Interviewer: What are the two sequences?

Designer: The target is a DUF5063 domain-containing protein from Bacteroidales: MSKITKGSIEFLTVAIEFCKFIEQCSLHQKDFLDKISKLLPLLYLKASMAETGEPVYDSEPEKFVDEFSYNEIKENISNILGDKDQYLTAIHPDIALSDSVIAASISEDLADVYQAAKDFVESAKIGDENLLNDALIVCINDFKSYWGTRLLSAELAIHQIITSTDDDTDEPIITSKPAL

The starting design is a 64-residue minibinder: FKSKQDLEDFIKVLEQLAEIFDVDPKKLEKLIALYREAADNGDDERIWELMYSDNTIVNIFYNQ

Co-folded model of the target and the binder:
Amino acid sequence: MSKITKGSIEFLTVAIEFCKFIEQCSLHQKDFLDKISKLLPLLYLKASMAETGEPVYDSEPEKFVDEFSYNEIKENISNILGDKDQYLTAIHPDIALSDSVIAASISEDLADVYQAAKDFVESAKIGDENLLNDALIVCINDFKSYWGTRLLSAELAIHQIITSTDDDTDEPIITSKPAL
Amino acid sequence: FKSKQDLEDFIKVLEQLAEIFDVDPKKLEKLIALYREAADNGDDERIWELMYSDNTIVNIFYNQ
């Protein structure tokens, strides 16, 4: 028999609040950054602590966030962030790379996190505990393989914005100016 | 909730969310009281209703 665990309820609660925050946000940039920078670590922690069991149903849980909804979320965040939305991130395939940064987008990162969280929240809302169990498994597997990384990348970029009082944005630890 | 400790741990999550969003402590205490009442009555349906309702932490924040 599948059981709804303590960790799954705590993750669901934070996921619900995250989705509502993102869906309804019209805050000015400073206030948005202040709230999201604290909410993302909490969401990450609860996802990390959520224990998953075995799937009950043979079919995959339904997806709820379509391309239109995803793009609405992304565009709203992009409008709040303006020119702060894009940042550089390092992907290190190996040592000795002199050009290892790529452009990324906080709004895209957060829309990816939203898509995963919202699909789980909507499945849980149906009220079938077995479906909640199966949706949680999908969500947490995706957390480990994808949106957990997106969440952390966005949090780092947001942290750099918050700690800067100038137009300058701190570069990622890995510099694009190699000492050749 | 399986135990009183699970309820208290859940309430701590609500308190963390309320701290993030600077929610009025009086409104938070009213929300917590609703969750405690539902848990005391074993009313799981009410707990689900509260989680998805307009009484969420974020909605309180946006309306204060």

Interviewer: What is the site like?

Designer: It is mostly helical, mixing hydrophobic target residues such as I9, L12, I16, F21, L39 and L42 with charged ones such as E10, E17, K20 and K35. The binder meets it mainly with helices 1, 3 and 4. All structures and binding outcomes here are computed, not measured. Each mutant is compared with the reference, the best design so far.

Interviewer: Is the binder with Y to F at position 62 stronger or weaker than the starting design?

Designer: Neither; it is predicted to be about on par, so the reference stands. The helix 4 tyrosine hydrogen-bonds to the target backbone at F21 and C25. Phenylalanine cannot, but still lies against target F21, Q24, C25 and L27, suggesting the hydroxyl is dispensable.

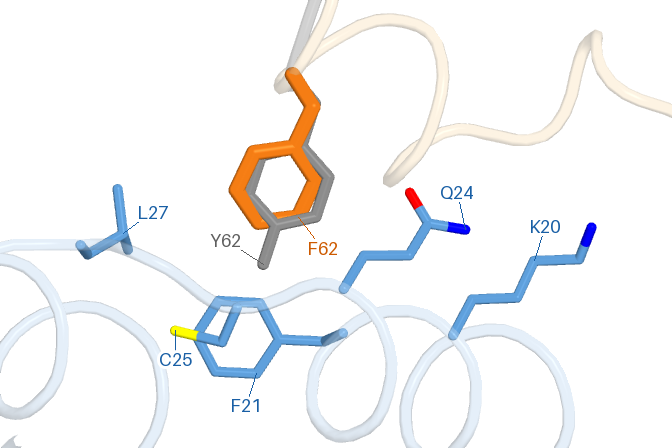
Y to F at position 62 near target F21, Q24, C25 and L27, with the old side chain gray, the new one orange and target residues blue. These views use one predicted model apiece and draw its polar contacts as dashes; a bond that most other predictions lack is treated as absent in the text.

Interviewer: Were the binder to carry M to I at position 51, how would it fare?

Designer: Likely on par with the reference, which stays. In helix 3, methionine rests on target L12, T13 and I16. The shorter isoleucine only grazes those and I9, while binder Y52 picks up target L12, perhaps compensating.

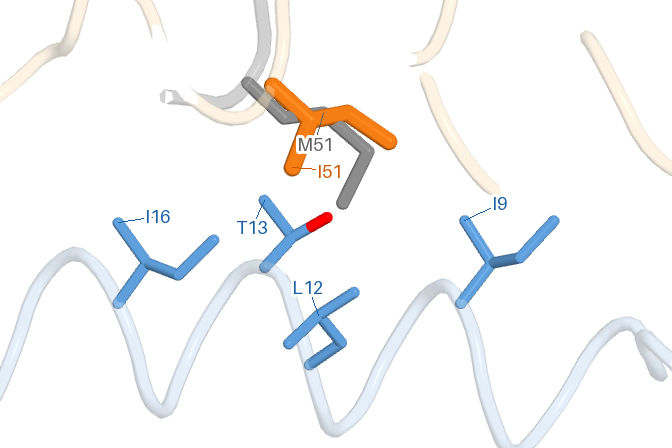
M to I at position 51, with target I9, L12, T13 and I16.

Interviewer: Is binding impaired by I to P at position 57?

Designer: Not at all; it is predicted to be enhanced, and this becomes the reference. Proline still touches target E17 but, lacking an amide hydrogen, gives up the backbone hydrogen bond to it. Binder T56 bonds to E17 instead, and binder I20 gains target K35 and L39. Proline may help by stiffening the start of helix 4.

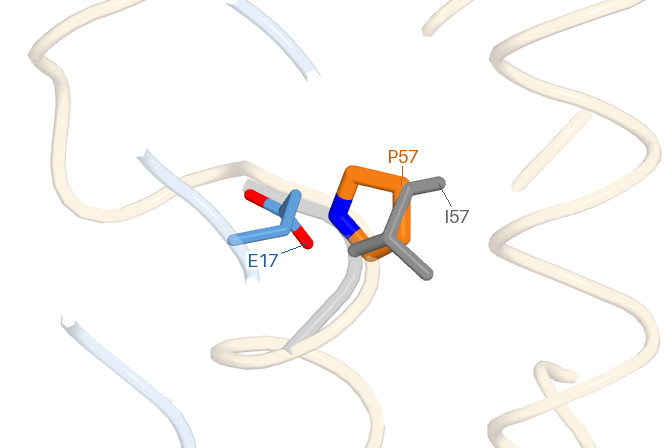
I to P at position 57, with target E17.

Interviewer: In what direction, if any, would V to H at position 13 move binding?

Designer: Predicted binding stays put, and valine is kept. From helix 1, valine touches only target E10. Histidine also bonds to that residue's backbone and reaches target T13, V14, L42 and K46. The cost of partly burying a polar ring may cancel those gains.

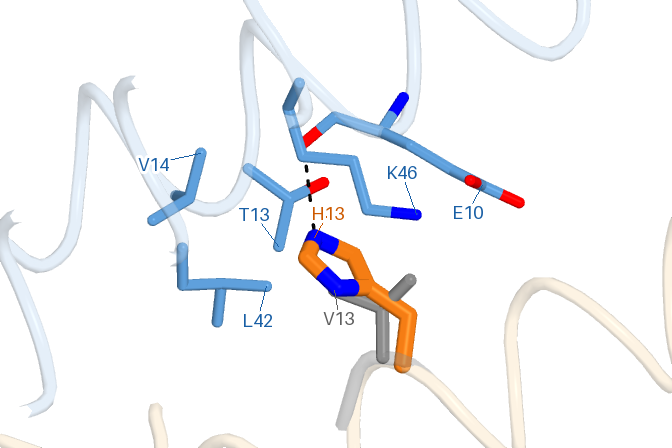
V to H at position 13, with target E10, T13, V14, L42 and K46.

Interviewer: Is combining M to I at position 51, F to Y at 61 and Y to F at 62 an upgrade?

Designer: Yes, a predicted upgrade, and all three carry forward. Position 51 narrows from target I9, L12, T13 and I16 to I9 alone. In helix 4, position 61 keeps target L27 and K35, while 62 loses its hydrogen bonds and trades C25 for L27. Binder I20 gains a backbone hydrogen bond to target K35. The mutations at 51 and 62 are neutral singly, but on an earlier reference, so Y61 cannot claim the credit.

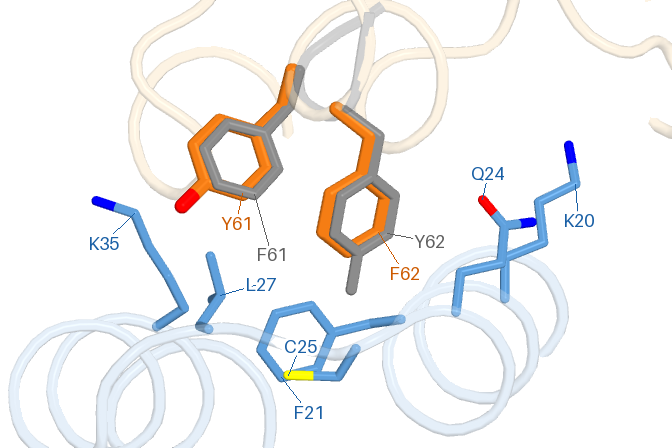
F to Y at position 61 and Y to F at 62, with target F21, Q24, L27 and K35.

Interviewer: Does P to A at position 57 make a stronger or weaker binder?

Designer: Weaker, by prediction, so proline stays. Alanine replaces proline's contact with target E17 with a backbone hydrogen bond, but binder T56 stops bonding to target E17 and K20, and binder N59 switches from K20 to Q24. Both isoleucine and alanine make that backbone bond and trail proline, so the local shape probably matters more.

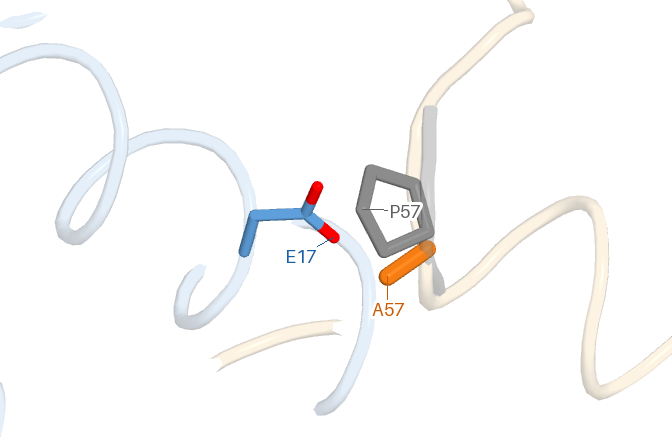
P to A at position 57, with target E17.

Interviewer: How would the binder fare with F to V at position 21, S to Q at 53 and V to I at 58?

Designer: Likely far worse than the reference, so none is kept. The binder's F21, in helix 1, sits against the target's own F21, K35 and L39; valine reaches only K35. Loop position 53 keeps its backbone bond to target K20, and 58 in helix 4 keeps target E17, K20 and F21. The missing ring is the natural suspect, though this mutant does not isolate it.

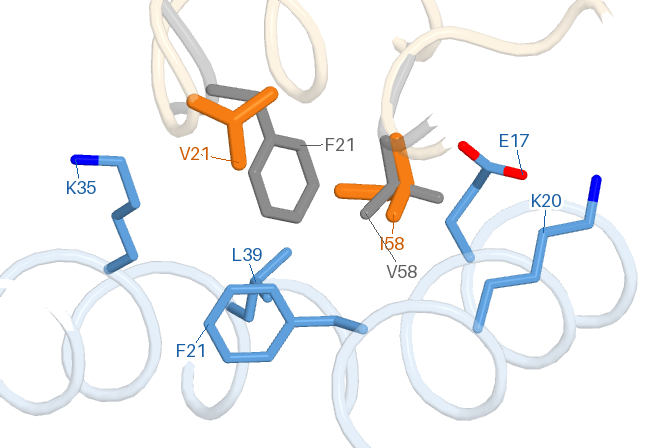
F to V at position 21 and V to I at 58, with target E17, K20, F21, K35 and L39.

Interviewer: Is binding impaired by L to D at position 17, N to Q at 59 and Y to W at 61?

Designer: Yes, severely in the prediction, and all are dropped. Leucine in helix 1 leans on target E17 and L42; aspartate loses that packing and puts a negative charge near E17. Position 59 in helix 4 moves its hydrogen bond from target K20 to Q24, and tryptophan adds target F21. Repulsion is a plausible cause, but the effects cannot be separated.

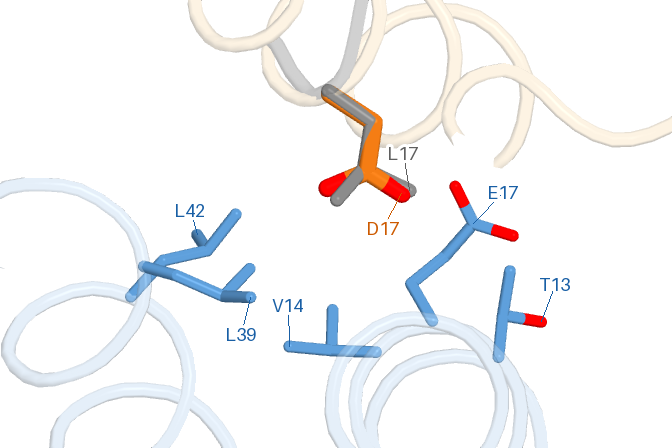
L to D at position 17, with target T13, V14, E17, L39 and L42.

Interviewer: Which way, if any, would F to D at position 21 move binding?

Designer: Sharply downward, as modelled, so it is discarded. Aspartate loses target F21 and L39 and only brushes K35. Even with that lysine nearby, a small charged group seems a poor substitute for a ring on hydrophobic surface.

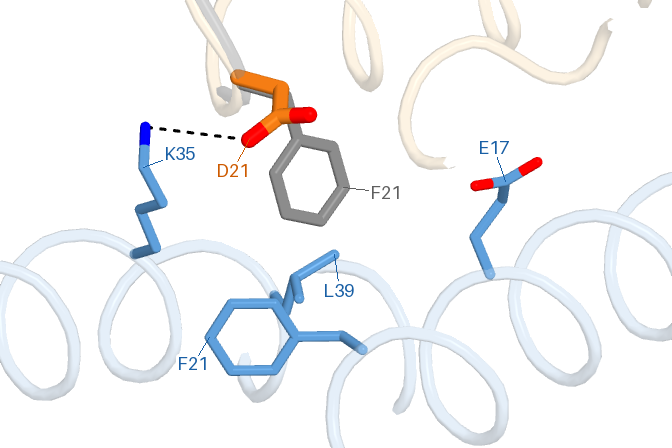
F to D at position 21, with target E17, F21, K35 and L39.

Interviewer: Is W to M at position 48 an upgrade?

Designer: Yes, it is a computed upgrade and the new reference. Tryptophan in helix 3 touches target I4, L12 and L132; methionine keeps only L12. Binder I51 gains target I16, and binder I20 regains side-chain contact with target K35. A flexible side chain may let the helices settle better, though the contacts don't fully explain the gain.

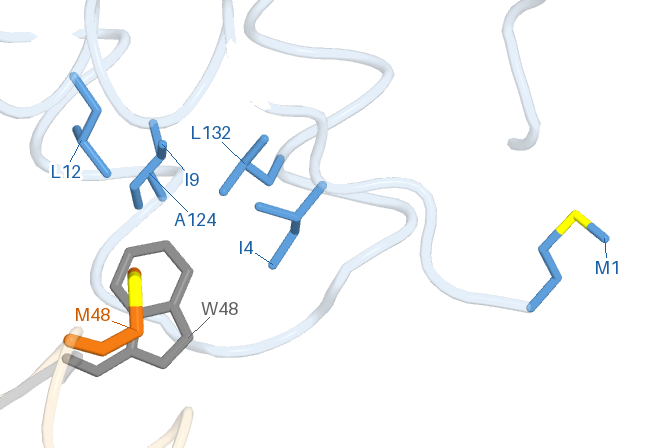
W to M at position 48, with target I4, L12 and L132.

Interviewer: Stronger or weaker with I to L at position 51?

Designer: Neither; it is expected to match the reference, so isoleucine remains. Leucine keeps target I9 and exchanges L12 and I16 for T13. This patch appears to accept several medium-sized hydrophobic side chains.

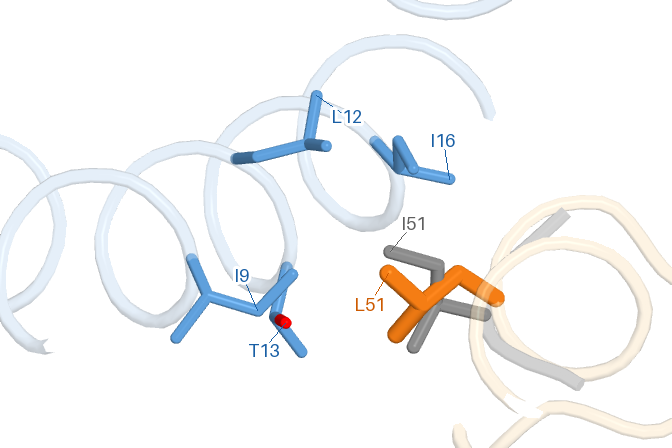
I to L at position 51, with target I9, L12, T13 and I16.

Interviewer: Suppose the binder carried F to P at position 10, Q to Y at 16 and F to M at 62?

Designer: It would likely fare worse, and the reference holds. In helix 1, position 10 leaves target I9 and T13 for E10, while 16 stays on L42. Methionine at 62 keeps target F21 and Q24 but loses L27. Proline could distort the helix, and two aromatic rings are gone, so the blame is uncertain.

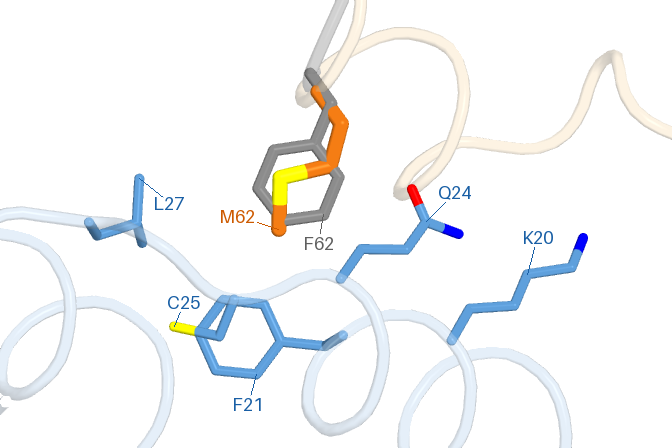
F to M at position 62, with target F21, Q24, C25 and L27.

Interviewer: Is binding impaired by F to Y at position 21?

Designer: Yes, it is predicted to be badly impaired, so phenylalanine stays. Tyrosine still meets target F21 and L39 but loses K35, as does the backbone hydrogen bond from binder I20. Perhaps the spot has no room or partner for a hydroxyl.

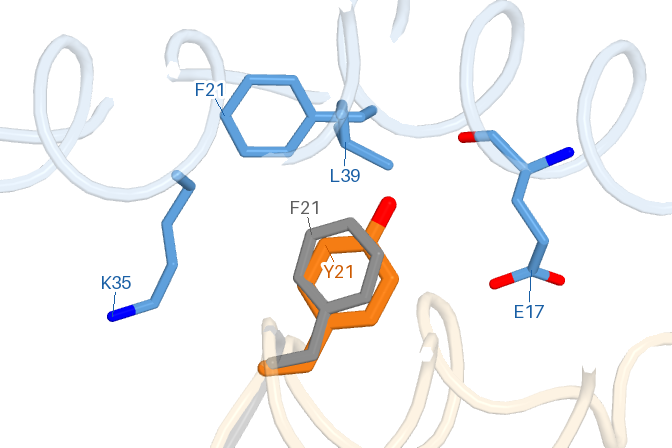
F to Y at position 21, with target E17, F21, K35 and L39.

Interviewer: Where would F to S at position 21 move binding?

Designer: Far downward in the prediction, and it is set aside. Serine hardly reaches target K35 and leaves F21 and L39 altogether, and binder I20 again loses its backbone bond. Serine is uncharged, so charge alone probably doesn't explain the aspartate result.

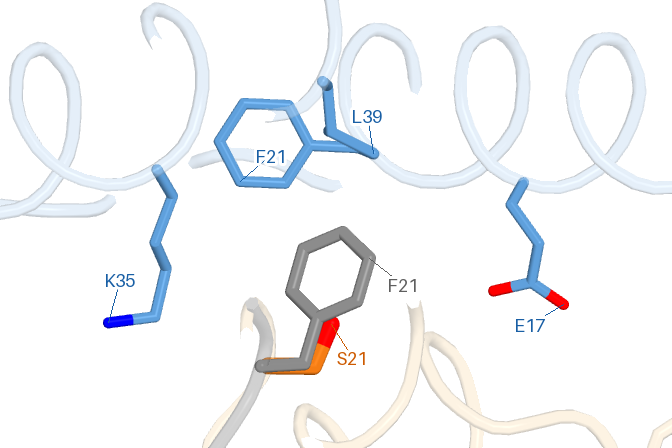
F to S at position 21, with target E17, F21, K35 and L39.

Interviewer: Is F to Y at position 1 an upgrade?

Designer: No, it is a predicted sideways move and isn't kept. Either ring at this terminal loop position merely skims target I9, so the hydroxyl presumably has little to affect.

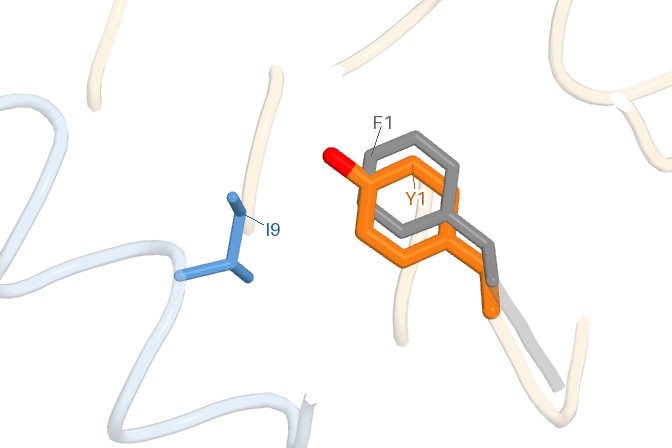
F to Y at position 1, with target I9.

Interviewer: Is the mutant with F to A at position 21 stronger or weaker?

Designer: Much weaker, as computed, leaving the reference unchanged. Alanine loses target F21 and L39 and scarcely touches K35. A new salt bridge from binder D54 to target K20 doesn't rescue it. Being nonpolar is apparently insufficient without the ring's size and shape.

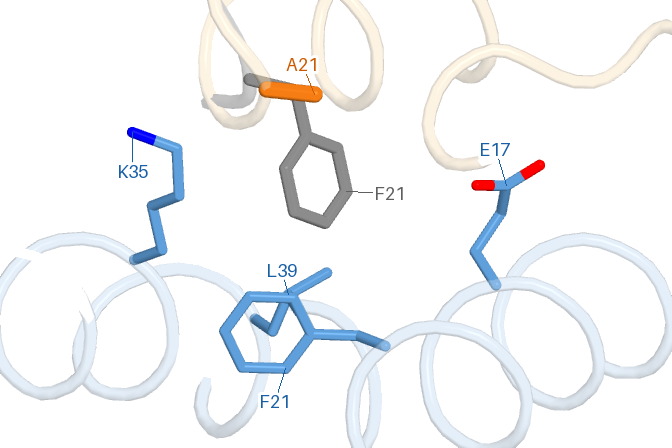
F to A at position 21, with target E17, F21, K35 and L39.

Interviewer: How would the binder fare with V to E at position 13, L to Y at 14 and I to W at 20?

Designer: Likely far worse, so these helix 1 mutations are dropped. Glutamate gains a salt bridge to target K46 but sits near the like-charged E10. Tyrosine rests on target T13, which leucine only grazes. Tryptophan keeps target K38 and the backbone bond to K35, but trades packing against K35 and L39 for L42. Repulsion or crowding could be responsible.

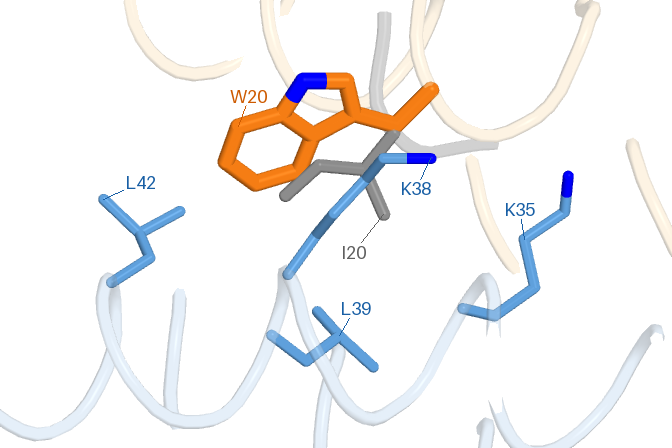
I to W at position 20, with target K35, K38, L39 and L42.

Interviewer: Which design comes out best?

Designer: The one carrying M48, I51, P57, Y61 and F62, predicted to bind far better than the start, with a confidently modelled interface: FKSKQDLEDFIKVLEQLAEIFDVDPKKLEKLIALYREAADNGDDERIMELIYSDNTPVNIYFNQ

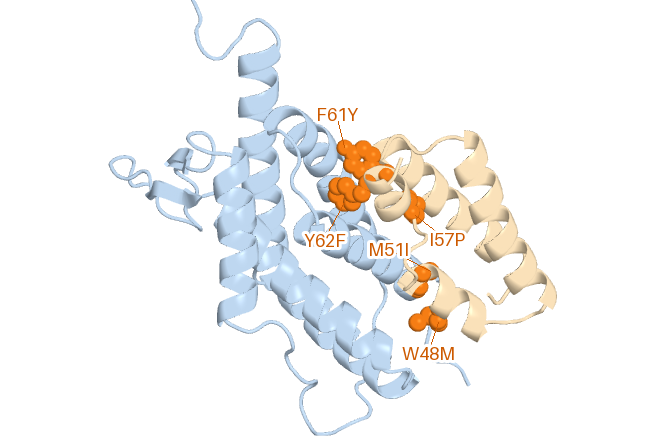
The final complex, with the target pale blue, the binder pale orange and side chains that differ from the start as orange spheres.

Interviewer: What does this target want from a binder?

Designer: Above all, the predictions favor phenylalanine at binder position 21, against target F21, K35 and L39, with hydrophobic L17 and I20 alongside. They favor proline at 57, with T56, V58 and N59 engaging target E17 and K20. Methionine beats tryptophan at 48, position 51 accepts medium hydrophobic residues, and Y52 bonds to the target backbone at V121 and K125. The best design has aromatic rings at 61 and 62 by target L27, with no hydroxyl needed at 62.

The predictions argue against shrinking position 21 or making it polar, even with tyrosine, and against alanine at 57. Less certainly, since these mutations come in groups, they discourage acids near target E10 or E17, proline at 10 and tryptophan at 20.